Interviewer: The target is an OmpA family protein from Xanthomonadaceae.

Target sequence: MQAGADSKATLYFEVGSAALPADFETALSGVYHRMQRDPALKARVSGFHDRSGDPAANAELAKQRASVVHDWLIAQGIAAERVSMDKPAETTGDGNANDARRVEVLVE

Starting minibinder: NEEGLTEEERRIRAEERSVRSQLRALRRLIDQMEEARREGDEREFRDLAGAFRRWMKVVSEEVRELGMPELARMARRLKRMFREVMAQ

Predicted starting complex, target first:
Amino acid sequence: MQAGADSKATLYFEVGSAALPADFETALSGVYHRMQRDPALKARVSGFHDRSGDPAANAELAKQRASVVHDWLIAQGIAAERVSMDKPAETTGDGNANDARRVEVLVE
Amino acid sequence: NEEGLTEEERRIRAEERSVRSQLRALRRLIDQMEEARREGDEREFRDLAGAFRRWMKVVSEEVRELGMPELARMARRLKRMFREVMAQ
């Protein structure tokens, strides 16, 4: 049975920043290696933001964060047609603001 | 030896490591651009150039904020290499 831990990766970002967090390589390693082992798999990259502040600026920042993760996968040799980006999404509820500032990579 | 560092010092060192790794990945994008040019794949070349531009913009801000001369030199070298590949 394939483990779900290699089907999803999450990166958390600092306020106002699209810079990859220090642990980004470790966080992405599972999904990256799975995609290398199985050429049929695709990755969907989604950026999230909280509900505070200017929605347009928040969406743009979430897009920038997703783009950096997407570009890193490309730099590792994953074909661009295997990696897609979703529209930025607003997280629901009053969850921790740190949890809202994230990018998720889902292997499907 | 990170247990002997303040929280701020640990944060700065972690950011430095992240930025340095990203600069190395940006170099790999340049290598891919060179390969696309050699193969005559103009669409791939343009896509990779776009990726480099948007990612380098993000990394350049972090390099500026850290204020570390070595990282600044690495970023300037990558930008020069990018311009040279675009000028082929």
């Amino acid at each position: 049975m394939q483990a779900g831990a290699d089907s999803k990766a999450t990166l958390y970002f600092e306020v106002g920043s699209a810079a990859l967090p220090a642990d980004f390589e470790t966080a992405l390693s599972g999904v990256y290696h799975r995609m290398q082992r199985d050429p049929a798999l695709k990755a969907r990259v989604s950026g999230f933001h909280d509900r505070s502040g200017d929605p347009a600026a928040n969406a743009e920042l979430a897009k920038q964060r997703a783009s950096v993760v997407h570009d890193w996968l490309i730099a590792q040799g994953i074909a661009a047609e295997r990696v897609s980006m979703d529209k930025p999404a607003e997280t629901t509820g009053d969850g921790n603001a740190n949890d809202a500032r994230r990018v998720e990579v889902l292997v499907e | 030896n990170e247990e002997g560092l303040t929280e701020e010092e640990r944060r700065i060192r972690a950011e430095e490591r992240s930025v340095r790794s990203q600069l190395r990945a940006l170099r790999r994008l340049i290598d891919q651009m060179e390969e696309a040019r050699r193969e005559g794949d103009e669409r791939e070349f343009r896509d990779l150039a776009g990726a480099f531009r948007r990612w380098m913009k993000v990394v350049s801000e972090e390099v500026r904020e850290l204020g570390m001369p070595e990282l600044a030199r690495m970023a300037r070298r990558l930008k020069r290499m990018f311009r040279e590949v675009m000028a082929q």

All structures and changes in binding here are predictions, not measurements.

What happens when the binder has aspartate in place of Glu2, asparagine in place of Gln22, leucine in place of Trp55 and glutamine in place of Glu62?

Designer: That candidate is expected to be a weaker binder, so the start remains the working design. Gln22 rests against the target's Leu20 and Phe24, which the shorter asparagine only grazes. Trp55 covers target Val68, Asp71, Trp72 and Ala75, whereas leucine just brushes Val68 and Asp71. The other swaps leave contacts unchanged. Lost packing may matter, though no swap is isolated.

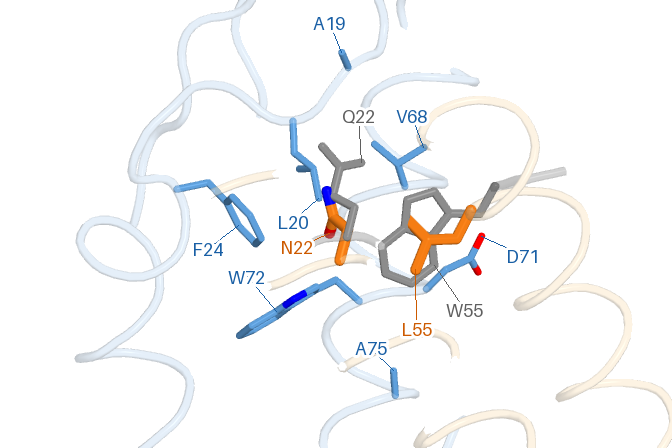
Leucine in place of Trp55 and asparagine in place of Gln22, with old side chains gray, new ones orange, and target residues including Leu20 and Trp72 blue. Here and below, any dashes link polar atoms that lie close in one sampled model; the text goes by what most predictions agree on, which may be fewer bonds.

Interviewer: And methionine in place of Ser18, tyrosine in place of Ser21, asparagine in place of Arg54 and phenylalanine in place of Val58?

Designer: This is expected to be a much weaker binder, with no reliable placement on the target. The serines hydrogen-bond to the target's Leu20 backbone and Glu25, and Arg54 forms a salt bridge with its Asp71. Added bulk and lost charge could both contribute.

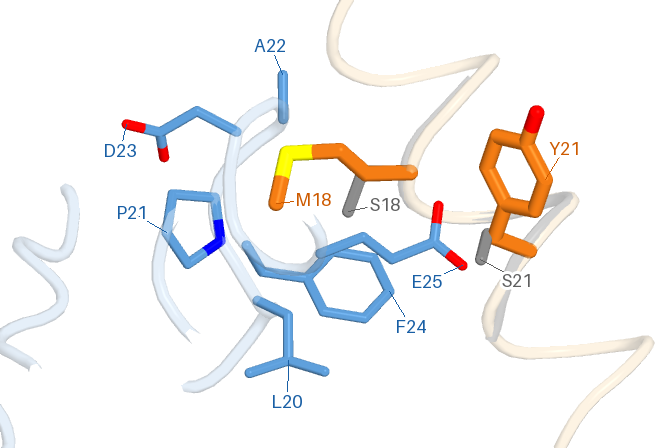
Tyrosine in place of Ser21 and methionine in place of Ser18, overlaid on the working design's pose beside target Leu20, Phe24 and Glu25.

Interviewer: What about methionine in place of Ala14, isoleucine in place of Ser21, lysine in place of Gln22 and tryptophan in place of Leu48?

Designer: A far weaker binder is expected, and its position is uncertain. Isoleucine cannot reproduce serine's hydrogen bond to target Glu25, and lysine may bring a charge too near the target's hydrophobic Leu20 and Phe24.

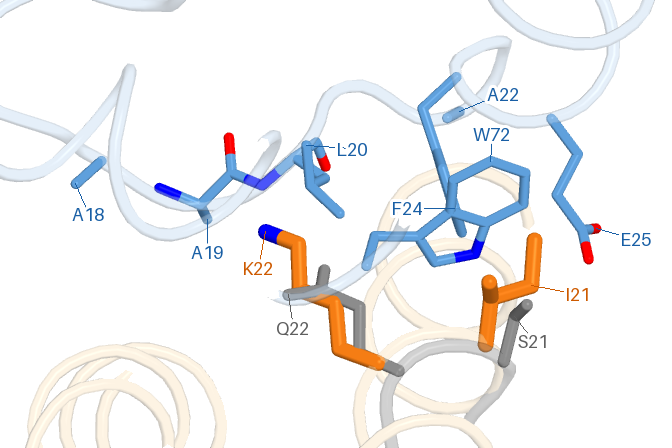
Isoleucine in place of Ser21 and lysine in place of Gln22, overlaid on the working design's pose near target Leu20, Phe24 and Glu25.

Interviewer: Suppose it has asparagine in place of Ser21, isoleucine in place of Ala25, asparagine in place of Trp55 and glutamine in place of Glu62?

Designer: It is expected to be a much weaker binder, without a dependable pose. Ala25 lightly touches the target's Trp72, Ala75 and Gln76, where branched isoleucine may not fit. At 55, a small polar group replaces a ring lying on largely hydrophobic surface.

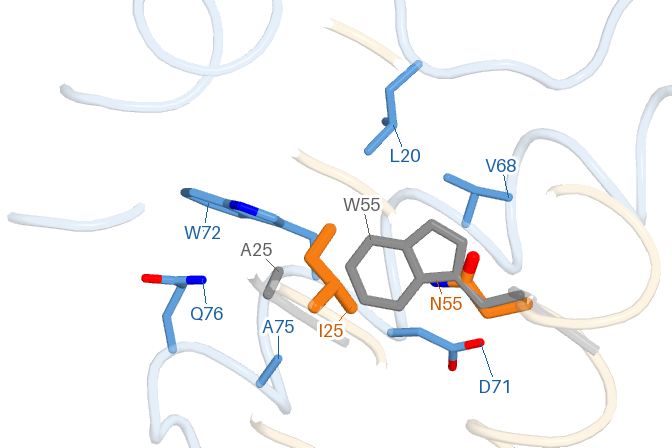
Asparagine in place of Trp55 and isoleucine in place of Ala25, with target Val68, Trp72 and Ala75.

Interviewer: How about arginine in place of Glu15, alanine in place of Ser18, threonine in place of Gln22 and methionine in place of Gln32?

Designer: That gives what is expected to be a far weaker binder, and its contacts are unclear. Gln32 hydrogen-bonds to the target backbone at Ile74 and Ala75, a role methionine cannot fill. Threonine may also fall short of target Leu20 and Phe24.

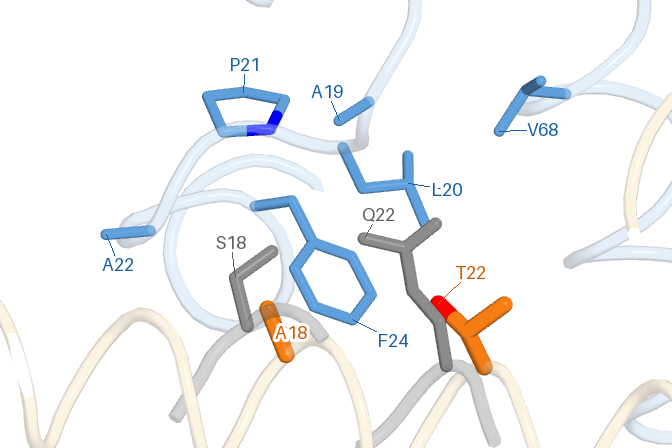
Alanine in place of Ser18 and threonine in place of Gln22, with target Leu20, Ala22 and Phe24.

Interviewer: What follows from methionine in place of Gln22, asparagine in place of Ala51, histidine in place of Arg54 and isoleucine in place of Trp55?

Designer: This candidate is expected to be a much weaker binder. The pose shifts, taking residue 22 from the target's Leu20 and Phe24 to its Asp71 and Trp72. His54 offers target Asp71 a hydrogen bond instead of a salt bridge. Asn51 gains a bond to the target's Ile74 backbone while Gen32's position loses that bond, and packing on target Ala18 and Ala19 disappears. The new contacts apparently fail to compensate.

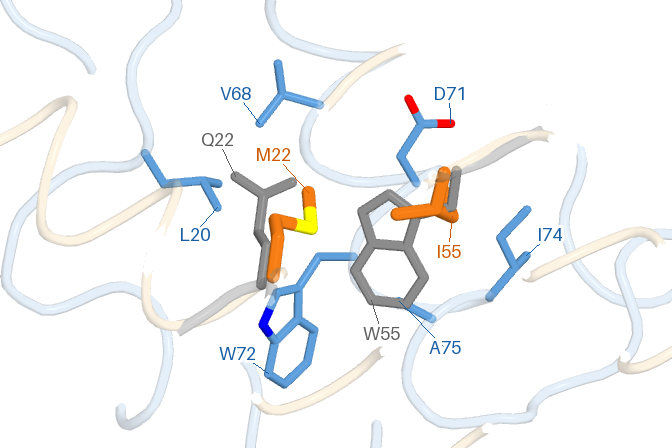
Isoleucine in place of Trp55 and methionine in place of Gln22, with the earlier binder overlaid on the new pose beside target Asp71, Trp72 and Ile74.

Interviewer: And leucine in place of both Ser18 and Arg28, methionine in place of Gln32 and serine in place of Arg54?

Designer: A much weaker binder is expected, with no settled pose. These swaps remove side chains that hydrogen-bond to the target's Leu20, Gln76, Ile74 and Ala75, along with the bridge to its Asp71. That may leave too little polar pairing to orient the helices.

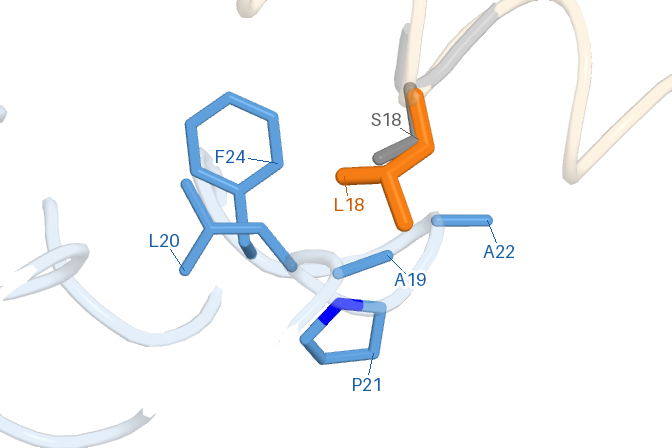
Leucine in place of Ser18, overlaid on the working design's pose near target Leu20, Ala22 and Phe24.

Interviewer: What of aspartate in place of Ala25, arginine in place of Leu29, glycine in place of Arg54 and phenylalanine in place of Val58?

Designer: It is expected to be a far weaker binder and cannot be placed confidently. Leu29 lies against target Ile74 and Ala75, a nonpolar patch that probably suits a charge poorly. Glycine gives up the salt bridge and may loosen the binder's second helix.

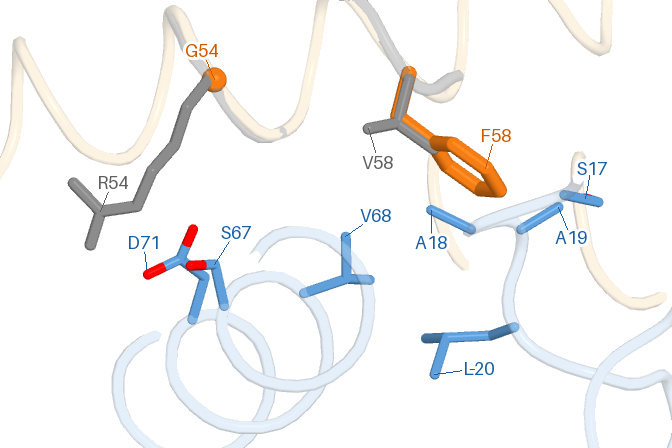
Phenylalanine in place of Val58 and glycine in place of Arg54, overlaid on the working design's pose beside target Ala18, Val68 and Asp71.

Interviewer: What does leucine in place of both Gln22 and Arg54 do?

Designer: The result is expected to be a much weaker binder, of uncertain pose. Leucine looks compatible with target Leu20 and Phe24, but at 54 it cannot pair with target Asp71. Either swap could be responsible.

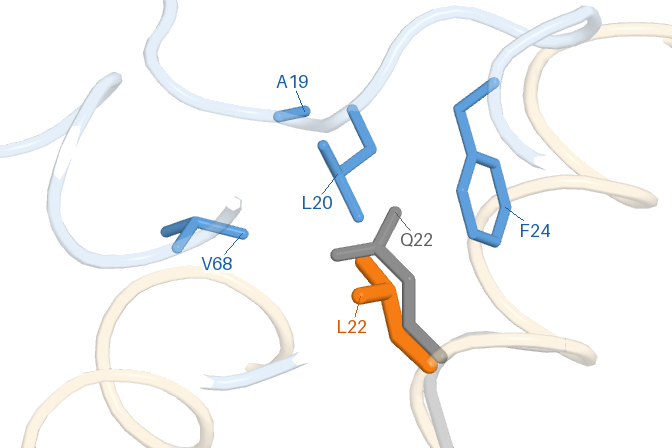
Leucine in place of Gln22, overlaid on the working design's pose near target Leu20 and Phe24.

Interviewer: How about arginine in place of Glu15, alanine in place of Ser18, asparagine in place of Arg28 and glutamine in place of Glu62?

Designer: This is expected to be a stronger binder, and it becomes the working design. Ala18 gives up serine's bond to the target's Leu20 backbone but nestles against its Phe24 as well as Ala22. Asn28 trades arginine's bond to target Gln76 for packing and a backbone hydrogen bond at Ala75. Arg15 only skims target Ala22, and Gln62 keeps the contact with target Ala19.

Compact side chains at 18 and 28 may fit more closely, though neither can take sole credit. Arg15 and Ala18 also appeared in an earlier, losing candidate, so the accompanying swaps matter.

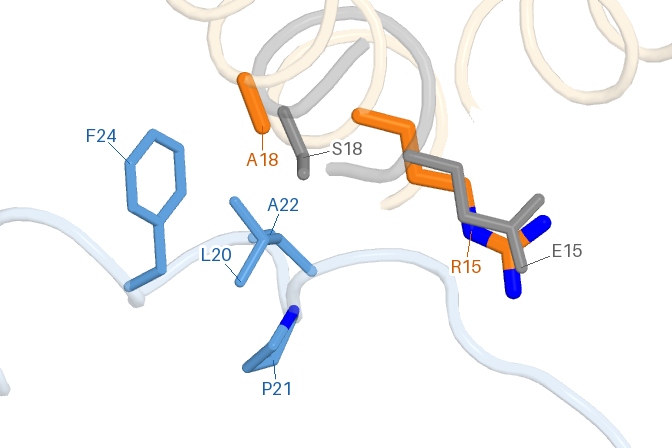
Alanine in place of Ser18 and arginine in place of Glu15, with target Leu20, Ala22 and Phe24.

Interviewer: From there, what about asparagine in place of Ser21 and leucine in place of Trp55?

Designer: A stronger binder is expected, and both swaps join the working design. Asn21 keeps serine's packing on target Phe24 and its bond to Glu25. Its longer amide also reaches the target's Trp72, touching it and forming a hydrogen bond. Leu55 merely brushes target Val68 and Asp71, so the gain plausibly comes from Asn21, although the swaps arrive together. Tryptophan's broad coverage appears dispensable in this setting.

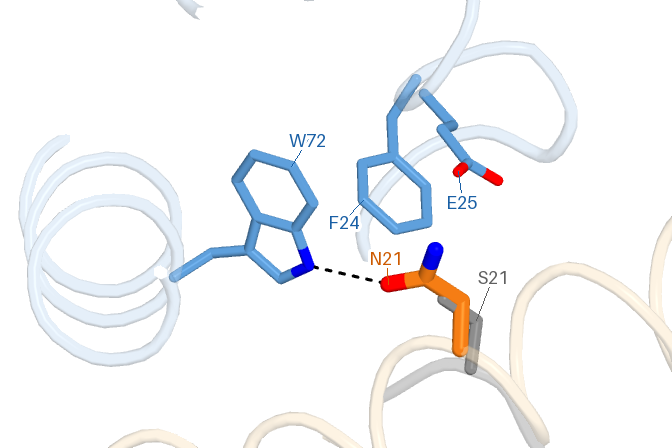
Asparagine in place of Ser21, with target Phe24, Glu25 and Trp72.

Interviewer: And histidine in place of Arg54, with isoleucine in place of Leu55?

Designer: That candidate is expected to be a much weaker binder. His54 touches target Ser67, Val68 and Asp71, but a hydrogen bond replaces the salt bridge. Ile55 also rests on Asp71. On the binder's other helix, Asn21 loses target Trp72 and Asn28 loses its bond to target Ala75, suggesting that the disturbance spreads across the interface.

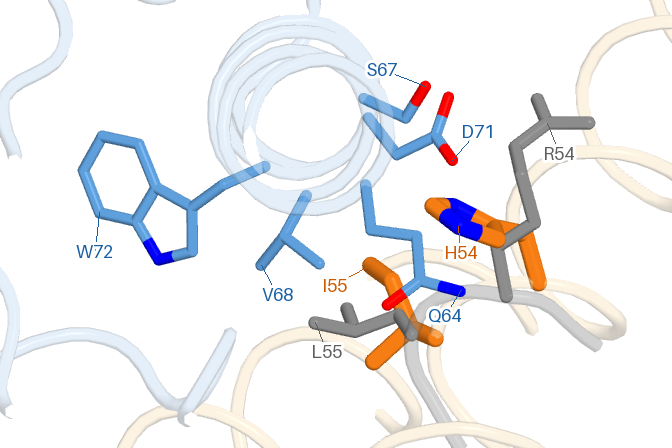
Histidine in place of Arg54 and isoleucine in place of Leu55, with target Ser67, Val68 and Asp71.

Interviewer: Suppose it has leucine in place of Ala25, asparagine in place of both Ala51 and Arg54, and tryptophan in place of Val58?

Designer: It is expected to be a far weaker binder, lacking a trustworthy pose. Val58 fits against the target's Ala18, Ala19 and Val68, where tryptophan may be too large. Leucine could likewise crowd position 25, and target Asp71 loses its charged partner.

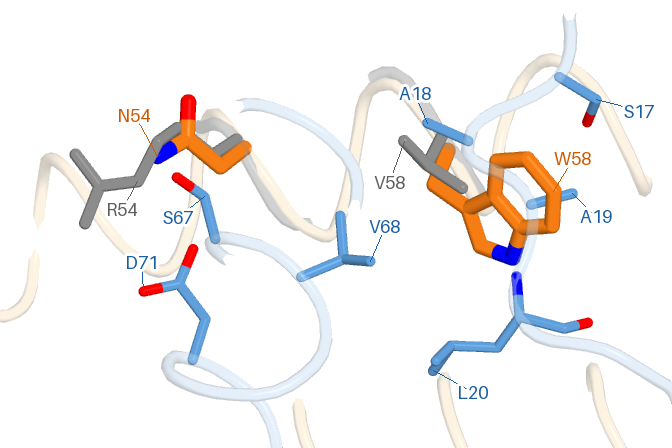
Tryptophan in place of Val58 and asparagine in place of Arg54, overlaid on the working design's pose near target Ala18, Val68 and Asp71.

Interviewer: What happens with leucine in place of Arg54 and isoleucine in place of Leu55?

Designer: A much weaker binder is expected, with no clear placement. Losing the bridge to target Asp71 is a plausible cause. However, every candidate with isoleucine at 55 has also fared poorly, and its branching near the backbone may contribute.

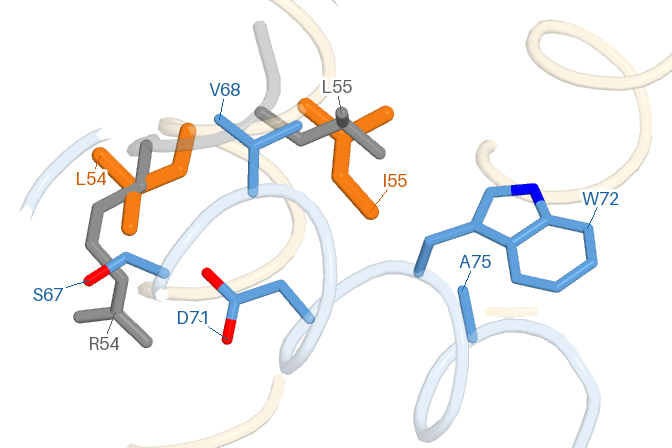
Leucine in place of Arg54 and isoleucine in place of Leu55, with target Val68, Asp71 and Trp72.

Interviewer: And arginine in place of Ala18, phenylalanine in place of Asn21, lysine in place of Arg54 and aspartate in place of Gln62?

Designer: This is expected to be a far weaker binder, and its pose is unresolved. Phenylalanine cannot make Asn21's hydrogen bonds to target Glu25 and Trp72, and arginine may crowd target Ala22 and Phe24. Lysine keeps the charge at 54, but its own effect is hidden among the other swaps.

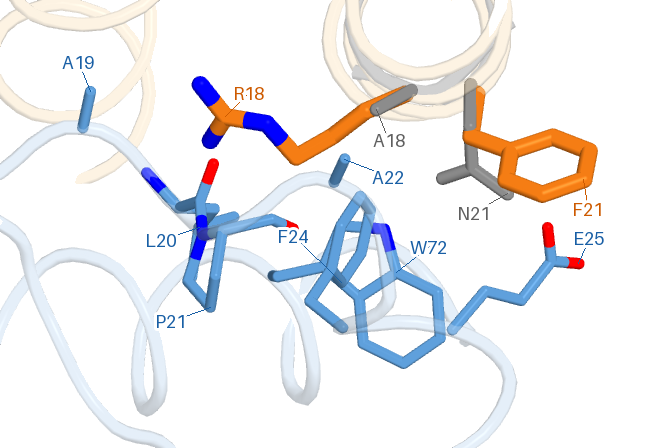
Phenylalanine in place of Asn21 and arginine in place of the binder's Ala18, overlaid on the working design's pose beside target Ala22, Phe24 and Glu25.

Interviewer: What about tryptophan in place of Asn21 and proline in place of Ala25?

Designer: That candidate is expected to be a much weaker binder. Trp21 leans on target Phe24 and Glu25 without asparagine's hydrogen bonds. Pro25 meets target Trp72 but may distort the binder's first helix. That would fit the losses along it: Ala18 leaves target Phe24, while Asn28 and Gln32 lose their bonds to target Ala75 and Ile74, respectively.

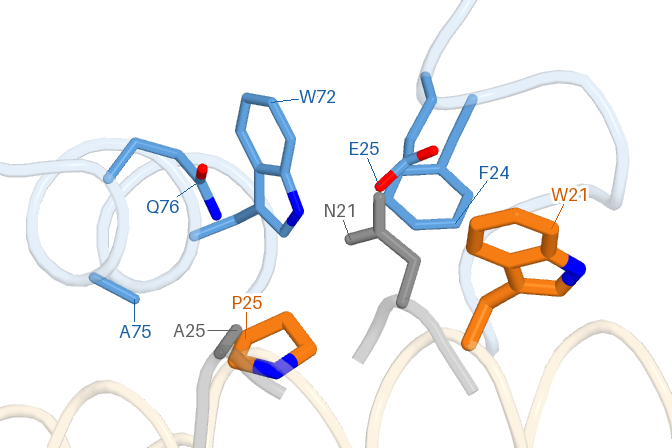
Tryptophan in place of Asn21 and proline in place of Ala25, with target Phe24, Glu25 and Trp72.

Interviewer: Which design comes out best?

Designer: The working design carrying Arg15, Ala18, Asn21, Asn28, Leu55 and Gln62. It is expected to be a much stronger binder than the start, and its interface is predicted with confidence.

Final sequence: NEEGLTEEERRIRARERAVRNQLRALRNLIDQMEEARREGDEREFRDLAGAFRRLMKVVSEQVRELGMPELARMARRLKRMFREVMAQ

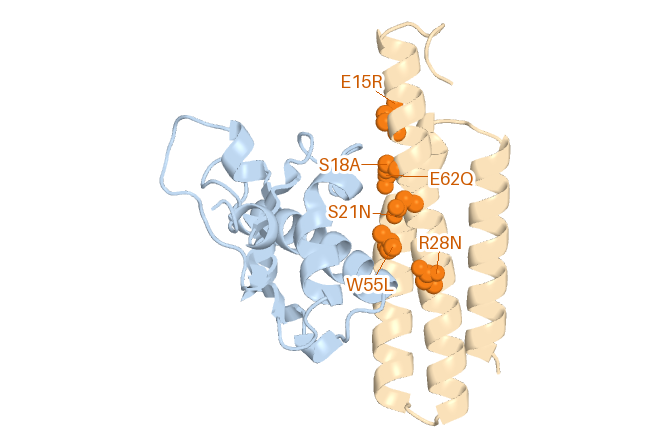
The whole final complex, with the target pale blue, the binder pale orange and side chains that differ from the start as orange spheres.

Interviewer: What does this target want from a binder?

Designer: On the binder's first helix, the predictions favor small Ala18 against target Ala22 and Phe24, an amide at 21 linking target Glu25 and Trp72, and Gln22 against target Leu20 and Phe24. Further along, the amides of Asn28 and Gln32 bond to the target backbone around Ile74 and Ala75, while Leu29 supplies hydrophobic packing there.

On the second helix, they favor small Ala51 and positively charged Arg54 at target Asp71, compact Val58 against target Ala18, Ala19 and Val68, and Gln62 beside that Ala19. Leucine suffices at 55.

They disfavor replacing the binder's Gln22, Gln32 or Arg54, putting bulky side chains at 18, 21, 25 or 58, and using proline at 25 or isoleucine at 55. Because the swaps come in groups, these cautions rest on patterns among candidates rather than isolated effects.